# Reading a minibinder interface, one edit at a time

The starting design is a helical minibinder of 86 residues, and modelling cannot say with confidence how it sits on its target, a putative endonuclease containing a URI domain. All structures and binding effects here are computed, not measured.

Target sequence: MKFTILSSMHYLYIIYSEKLNRYYIGETPDLRIRLDQHNQHYFKKSFTKAANDWKFSLTYQCDNKTQALFLEKFIKRMKSKVFIEKIIGNPHILSEILKKM

Starting binder sequence: MSEGARTLAPLLEEVVRDGSPERVEAVKRITRELMRQGFTLSELIDALMYVIKKHGLPGEAAPRLFNIVLEAYYEEKAARDAEANQ

This is the structural model for those sequences.
């Protein structure tokens, strides 16, 4: 009997609020649930509770949670709106960064 | 690291020490030259990651280096694509 392992999809995401003029970067296995959570202020300690107009600017599918966490940490460490905007316009930069893990 | 990435890394280190417009432009020129020689985005990112890891660059220094190289890369790519369509 052959064993088939179902891989768990995980995503890096970037959301933007026009109200705050700010990006937020995160990772999740479920994009729809996570976006709703931000807009419904589920995360009480996050600055994302200051707005309810969050929209995806980028979603990027990773092979696993480790990759999504790596990208999230990398982008957050940069603390640069200009860099975030380059990634949104050129998402394959993320795949090149992952090759350097 | 490729020979081209080894050429780019010292110029990036100069920008870390002193980010004058002259040094920034030198990085952009070398990036464009490497691309014309066939170097890939992956190879350019190798040089960036090498410098960032070697110096433990905090805060705004790392994204500045990325933005300098990526700006030159995508500007040159657009120019090459326009030439290919002539």
């Amino acid at each position: 009997m052959k064993f088939t392992i179902l891989s768990s999809m995980h995503y890096l995401y970037i959301i933007y609020s026009e109200k705050l003029n700010r990006y937020y970067i995160g990772e999740t296995p479920d994009l729809r649930i996570r976006l709703d959570q931000h807009n419904q202020h589920y995360f009480k300690k996050s600055f994302t509770k200051a707005a309810n107009d969050w929209k995806f600017s980028l979603t990027y599918q990773c092979d696993n949670k480790t990759q999504a966490l790596f990208l999230e940490k990398f982008i957050k460490r940069m603390k640069s709106k200009v860099f975030i905007e380059k990634i949104i316009g050129n998402p394959h930069i993320l795949s090149e960064i992952l090759k350097k893990m | 690291m490729s020979e081209g990435a080894r050429t780019l890394a010292p110029l990036l280190e100069e920008v870390v020490r002193d980010g004058s417009p002259e040094r920034v432009e030198a990085v952009k020129r070398i990036t464009r030259e490497l691309m014309r020689q066939g170097f890939t985005l992956s190879e350019l990112i190798d040089a960036l990651m090498y410098v960032i890891k070697k110096h433990g660059l905090p805060g705004e220094a790392a994204p500045r280096l990325f933005n300098i190289v990526l700006e030159a890369y995508y500007e040159e790519k657009a120019a090459r694509d326009a030439e290919a369509n002539q």

Each variant makes one edit to the current lead, the best design so far, which at first is the starting design. Residues belong to the binder unless marked as the target's.

## 1. L41H

Problem: L41, on helix 3, has no reliably known contacts. What does L41H do?

Solution: The modelled interaction gets weaker. The binder's placement stays uncertain, so contacts cannot explain why.

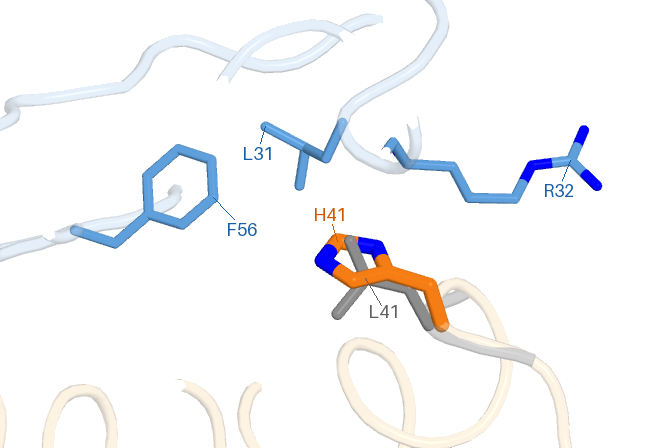
L41H near target L31, R32 and F56, with the old binder overlaid on the new pose (old side chain gray, new orange, target residues blue). These views use one predicted model apiece and draw its polar contacts as dashes; the description keeps to bonds found in a majority of the models.

## 2. L41W

Problem: How does a large aromatic side chain, L41W, fare at the same position?

Solution: It is expected to hurt. Again there is no dependable pose to interpret, and leucine stays.

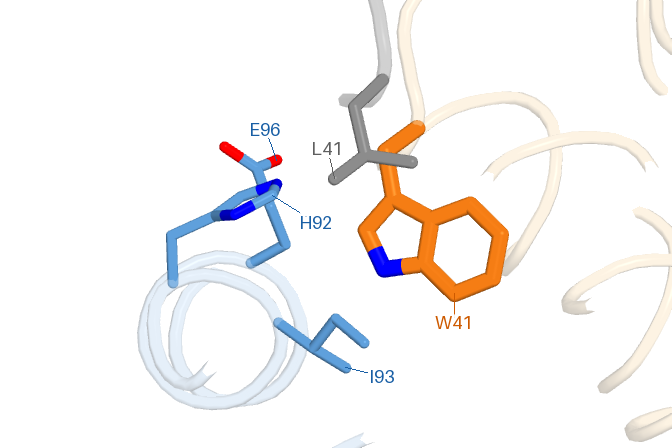
L41W with target H92, I93 and E96.

## 3. E71D

Problem: E71, on helix 4, also lacks known partners. What follows when E71D shortens it by one carbon?

Solution: The modelled interaction gets much stronger, and this variant becomes the current lead. The binder now has a defined pose, with D71 forming a salt bridge to target K86. The shorter side chain probably holds its charge near the lysine with less flexibility to give up.

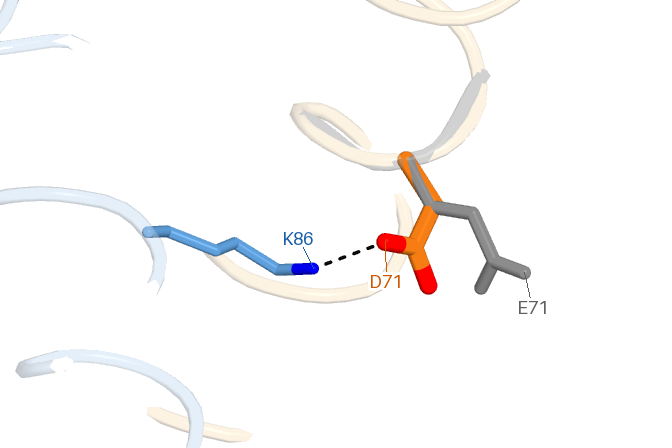
E71D with target K86.

## 4. F66H

Problem: F66, on helix 4, nestles against target F74, M78 and F83. How does F66H compare?

Solution: It is predicted to be very damaging, and the pose becomes uncertain. A smaller, polar ring likely suits this hydrophobic patch poorly, since its nitrogens would shed water without gaining partners.

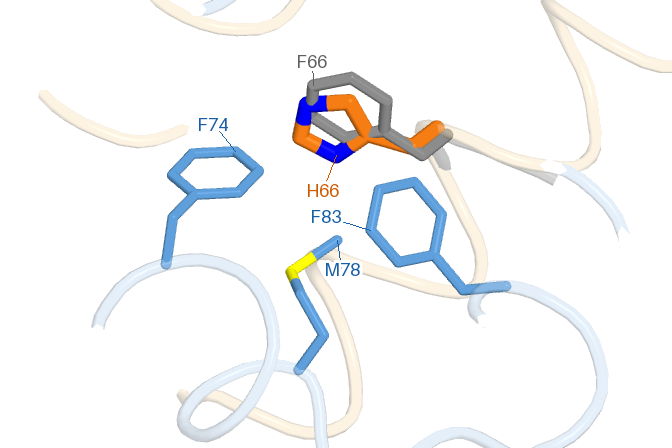
F66H overlaid on the earlier pose, with target F74, M78 and F83.

## 5. N67D

Problem: Next along the helix, N67 touches target V82, F83 and K86. What if N67D adds a negative charge?

Solution: The modelled interaction gets far weaker, leaving no reliable placement. Despite the nearby lysine, burying a carboxylate beside two nonpolar residues may be costly.

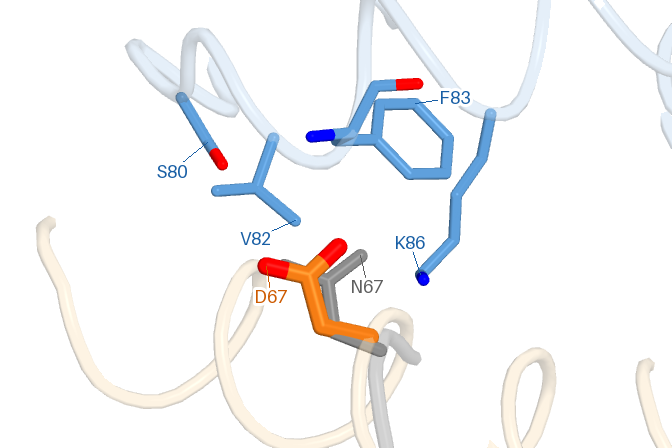
N67D overlaid on the earlier pose, with target S80, V82, F83 and K86.

## 6. P63Y

Problem: P63, early in helix 4, meets target M78 and S80. What comes of P63Y?

Solution: The edit is expected to hurt badly, and the binder no longer docks convincingly. Tyrosine may be too bulky for so close an approach.

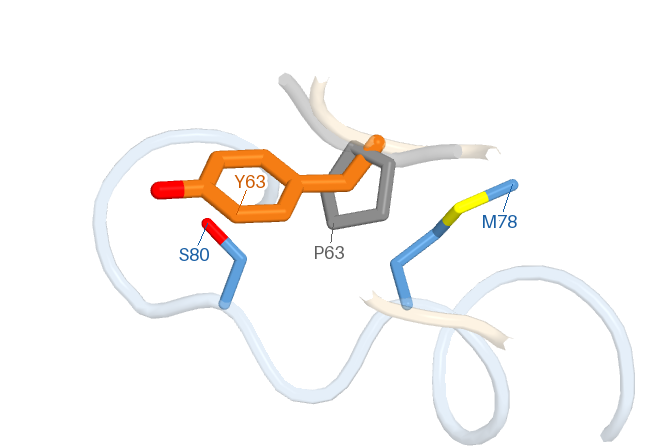
P63Y with target M78 and S80.

## 7. L41I

Problem: In the current lead, L41 rests against target E96. Does switching to its isomer, L41I, matter?

Solution: It is predicted to be highly damaging, with no clear pose left. Isoleucine branches nearer the backbone, so leucine's shape may be important, though this contact hardly explains so large an effect.

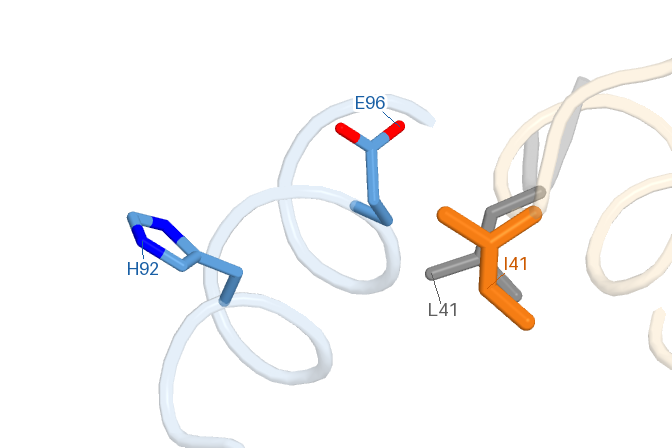
L41I with target H92 and E96.

## 8. F66L

Problem: F66L offers target F74, M78 and F83 an aliphatic side chain in place of a ring. What happens?

Solution: The modelled interaction weakens sharply and the placement turns doubtful. Hydrophobicity alone seems insufficient, perhaps because leucine lacks a broad face for the target's aromatic rings.

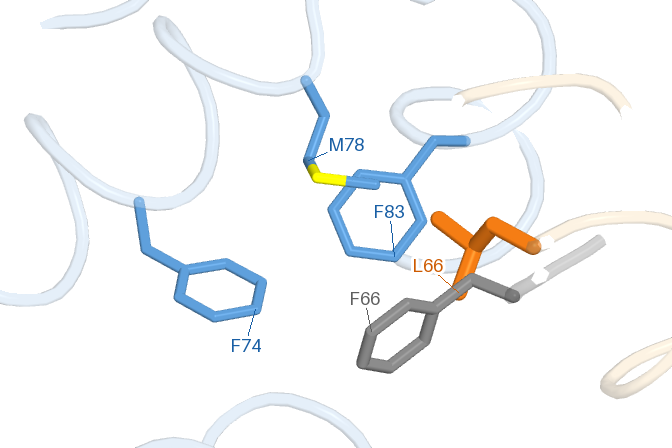
F66L with target F74, M78 and F83.

## 9. I45Y

Problem: I45, on helix 3, lies against target E96 and K100. How does I45Y fare?

Solution: Tyrosine is expected to hurt greatly, and no trustworthy pose emerges. Isoleucine may fit along the carbon stems of these charged residues, where a long ring would crowd them.

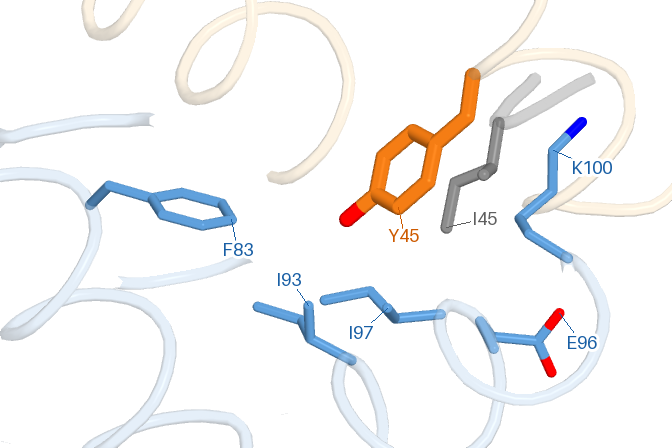
I45Y with target F83, I93, E96, I97 and K100.

## 10. A62V

Problem: A62, on helix 4, touches target M78. What do the two extra carbons of A62V bring?

Solution: The modelled interaction gets weaker. V62 still meets target M78 but gains no partner, and valine's lower preference for helices may count against it.

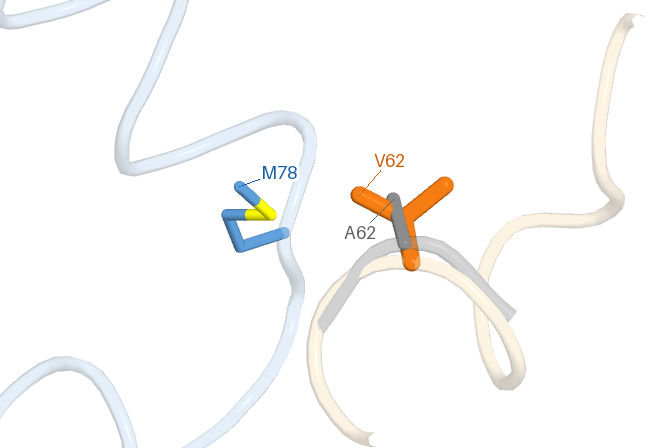
A62V with target M78.

## 11. L70F

Problem: L70, on helix 4, sits among target F83, K86 and I93. What is the effect of L70F?

Solution: The edit is predicted to be damaging. F70 keeps the same neighbours, which suggests that the rigid ring fits the space less comfortably.

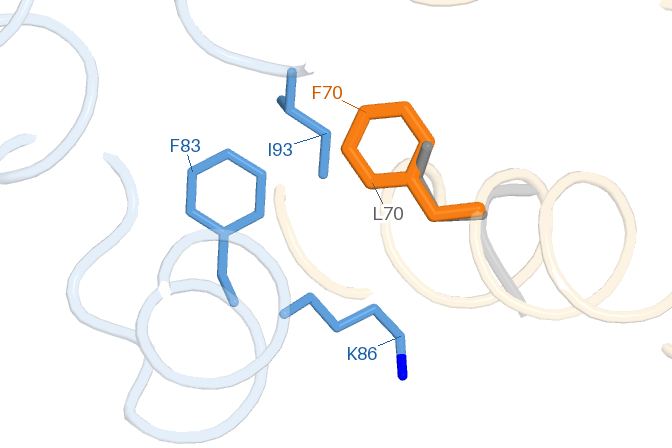
L70F with target F83, K86 and I93.

## 12. Y74H

Problem: Farther along helix 4, Y74 leans on target N90 and I93. How does Y74H compare?

Solution: It is expected to hurt. H74 forms a hydrogen bond to target N90 but loses target I93, and the new bond apparently does not repay the lost packing.

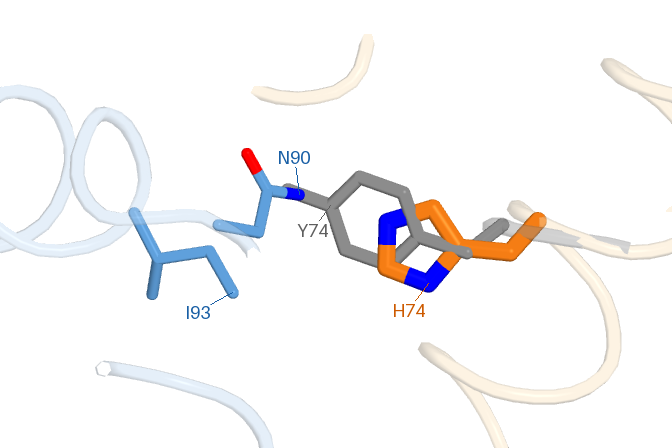
Y74H with target N90 and I93.

## 13. D71M

Problem: D71 pairs with target K86. What happens with the neutral, flexible side chain of D71M?

Solution: The modelled interaction becomes much weaker and the pose unreliable. Methionine cannot form the salt bridge, which is the likely cause.

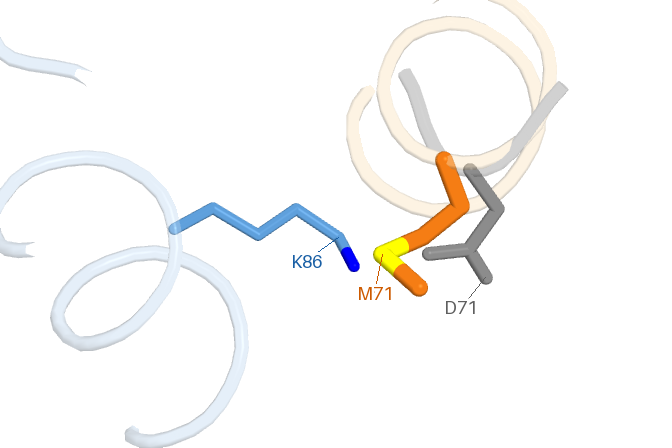
D71M overlaid on the earlier pose, with target K86.

## 14. M49F

Problem: M49, on helix 3, contacts target F74. What does M49F do?

Solution: It is predicted to be highly advantageous and joins E71D in the current lead. F49 keeps target F74 and also reaches target K100. Its flat ring plausibly packs against both the aromatic neighbour and the lysine's carbon chain.

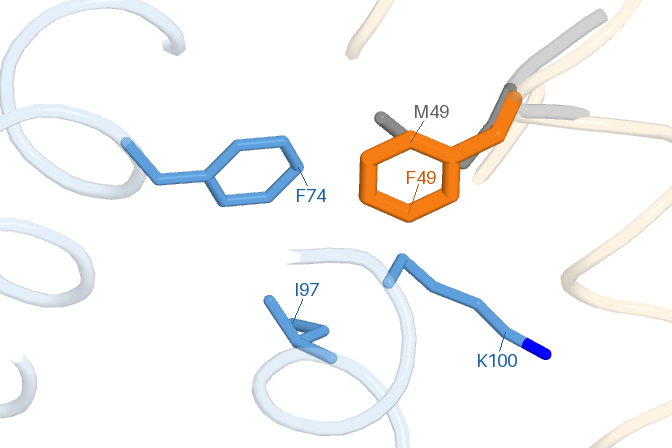
M49F with target F74, I97 and K100.

## 15. D71W

Problem: D71W puts a broad ring where aspartate pairs with target K86. What follows?

Solution: This is expected to hurt severely, and the binder's position becomes unclear. Tryptophan can interact with lysine, but here it seems no substitute for a compact negative charge.

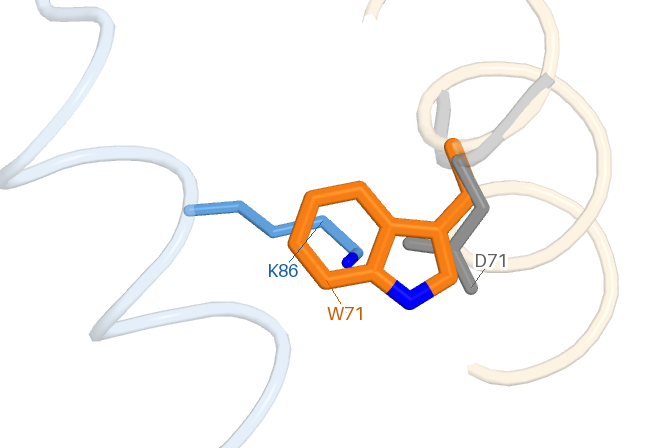
D71W overlaid on the earlier pose, with target K86.

## 16. F66A

Problem: F66 still faces target F74, M78 and F83. What if F66A replaces its side chain with a methyl group?

Solution: The modelled interaction gets far weaker, with no settled pose. Alanine probably leaves the hydrophobic patch unfilled.

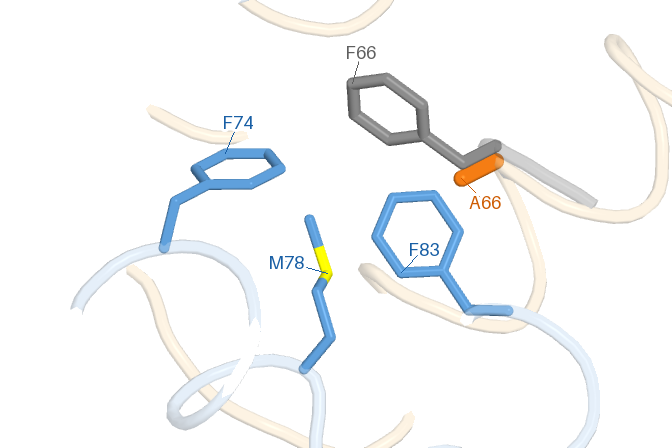
F66A with target F74, M78 and F83.

## 17. Y74F

Problem: Y74F removes the hydroxyl from the ring touching target N90 and I93. Does that matter?

Solution: The edit is predicted to be damaging. The binder's F74 retains both partners, so the contacts leave the loss unexplained. The hydroxyl may suit a partly exposed position.

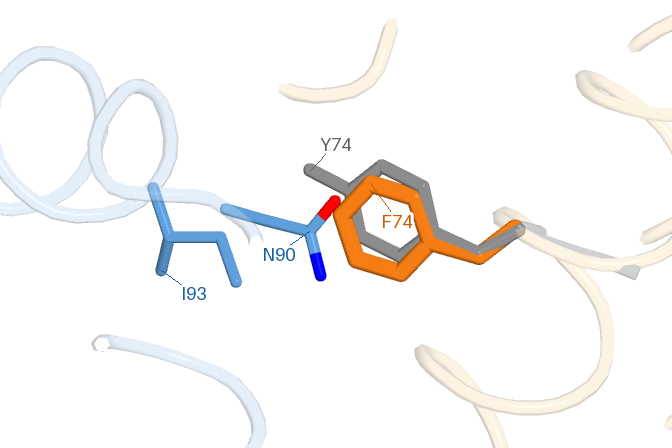
Y74F with target N90 and I93.

## 18. F66L

Problem: F66 contacts target F74, M78 and F83, and the current lead now carries F49. How does F66L fare in this setting?

Solution: Once more it is expected to hurt badly, and the pose is uncertain. Although F49 also touches target F74, it apparently cannot stand in for the ring at 66.

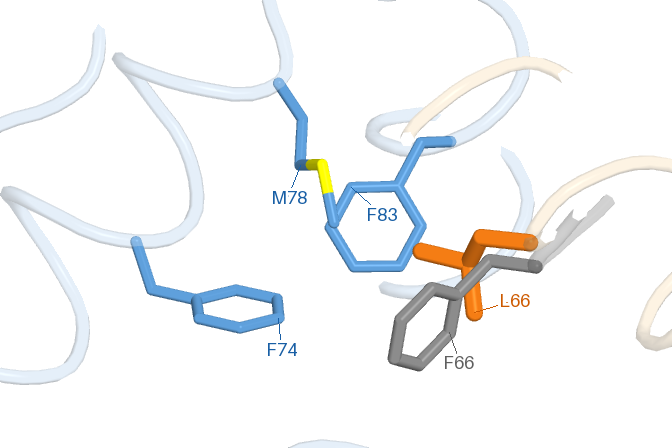
F66L with target F74, M78 and F83.

## 19. P63A

Problem: P63 lies against target M78 and S80. What comes of P63A?

Solution: The modelled interaction gets much stronger, and the edit enters the current lead. A63 keeps target M78 but no longer touches target S80. Given the result with tyrosine, a small side chain may let the helix settle closer, and alanine also suits helical backbones.

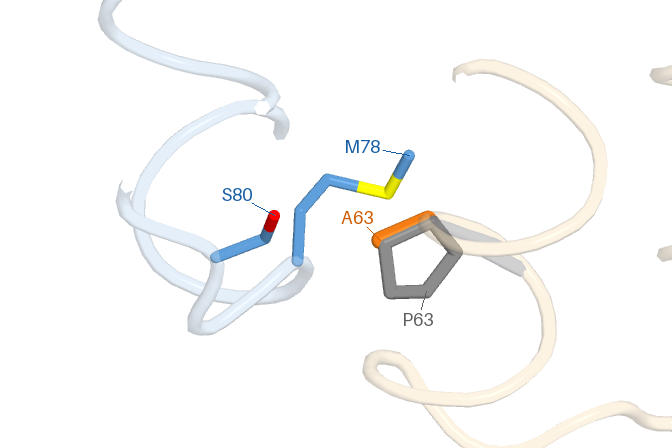
P63A with target M78 and S80.

## What this target wants from a binder

The best design overall carries M49F, P63A and E71D. Its pose is confidently predicted, and its modelled interaction is far stronger than that of the starting design.

Final binder sequence: MSEGARTLAPLLEEVVRDGSPERVEAVKRITRELMRQGFTLSELIDALFYVIKKHGLPGEAAARLFNIVLDAYYEEKAARDAEANQ

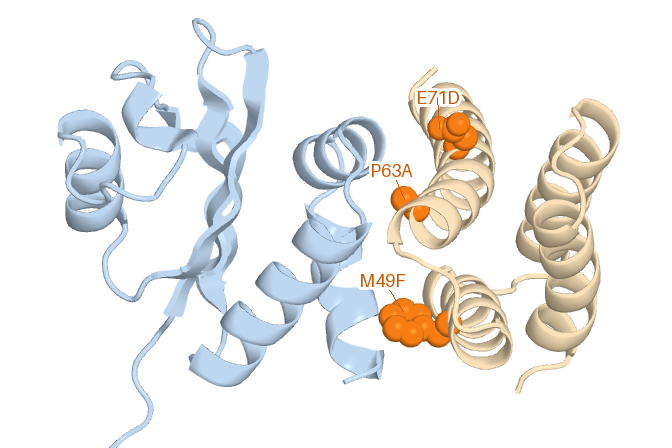
The whole final complex, with the target pale blue, the binder pale orange and the side chains from M49F, P63A and E71D as orange spheres.

The predictions favor a hydrophobic core on helix 4, with F66 against target F74, M78 and F83, and L70 against target F83, K86 and I93. Small alanines at 62 and 63 suit target M78, while Y74 spans target N90 and I93. Polar contacts flank this core: the short, acidic D71 pairs with target K86, and the neutral N67 forms a hydrogen bond to target S80 in the final design.

On helix 3, they favor leucine at 41 beside target E96, isoleucine at 45 beside target K100, and phenylalanine at 49 reaching target F74 and K100. Target K100 also makes hydrogen bonds with S42 and a salt bridge with D46, and E60 on helix 4 touches target K79, though no variant tests these three binder positions.

The predictions argue against extra bulk at 45, 62, 63 or 70, histidine or a nonaromatic residue at 66, a negative charge at 67, and a longer or uncharged residue at 71. Even conservative edits such as L41I and Y74F are expected to hurt, so a side chain's exact shape deserves as much attention as its chemical class.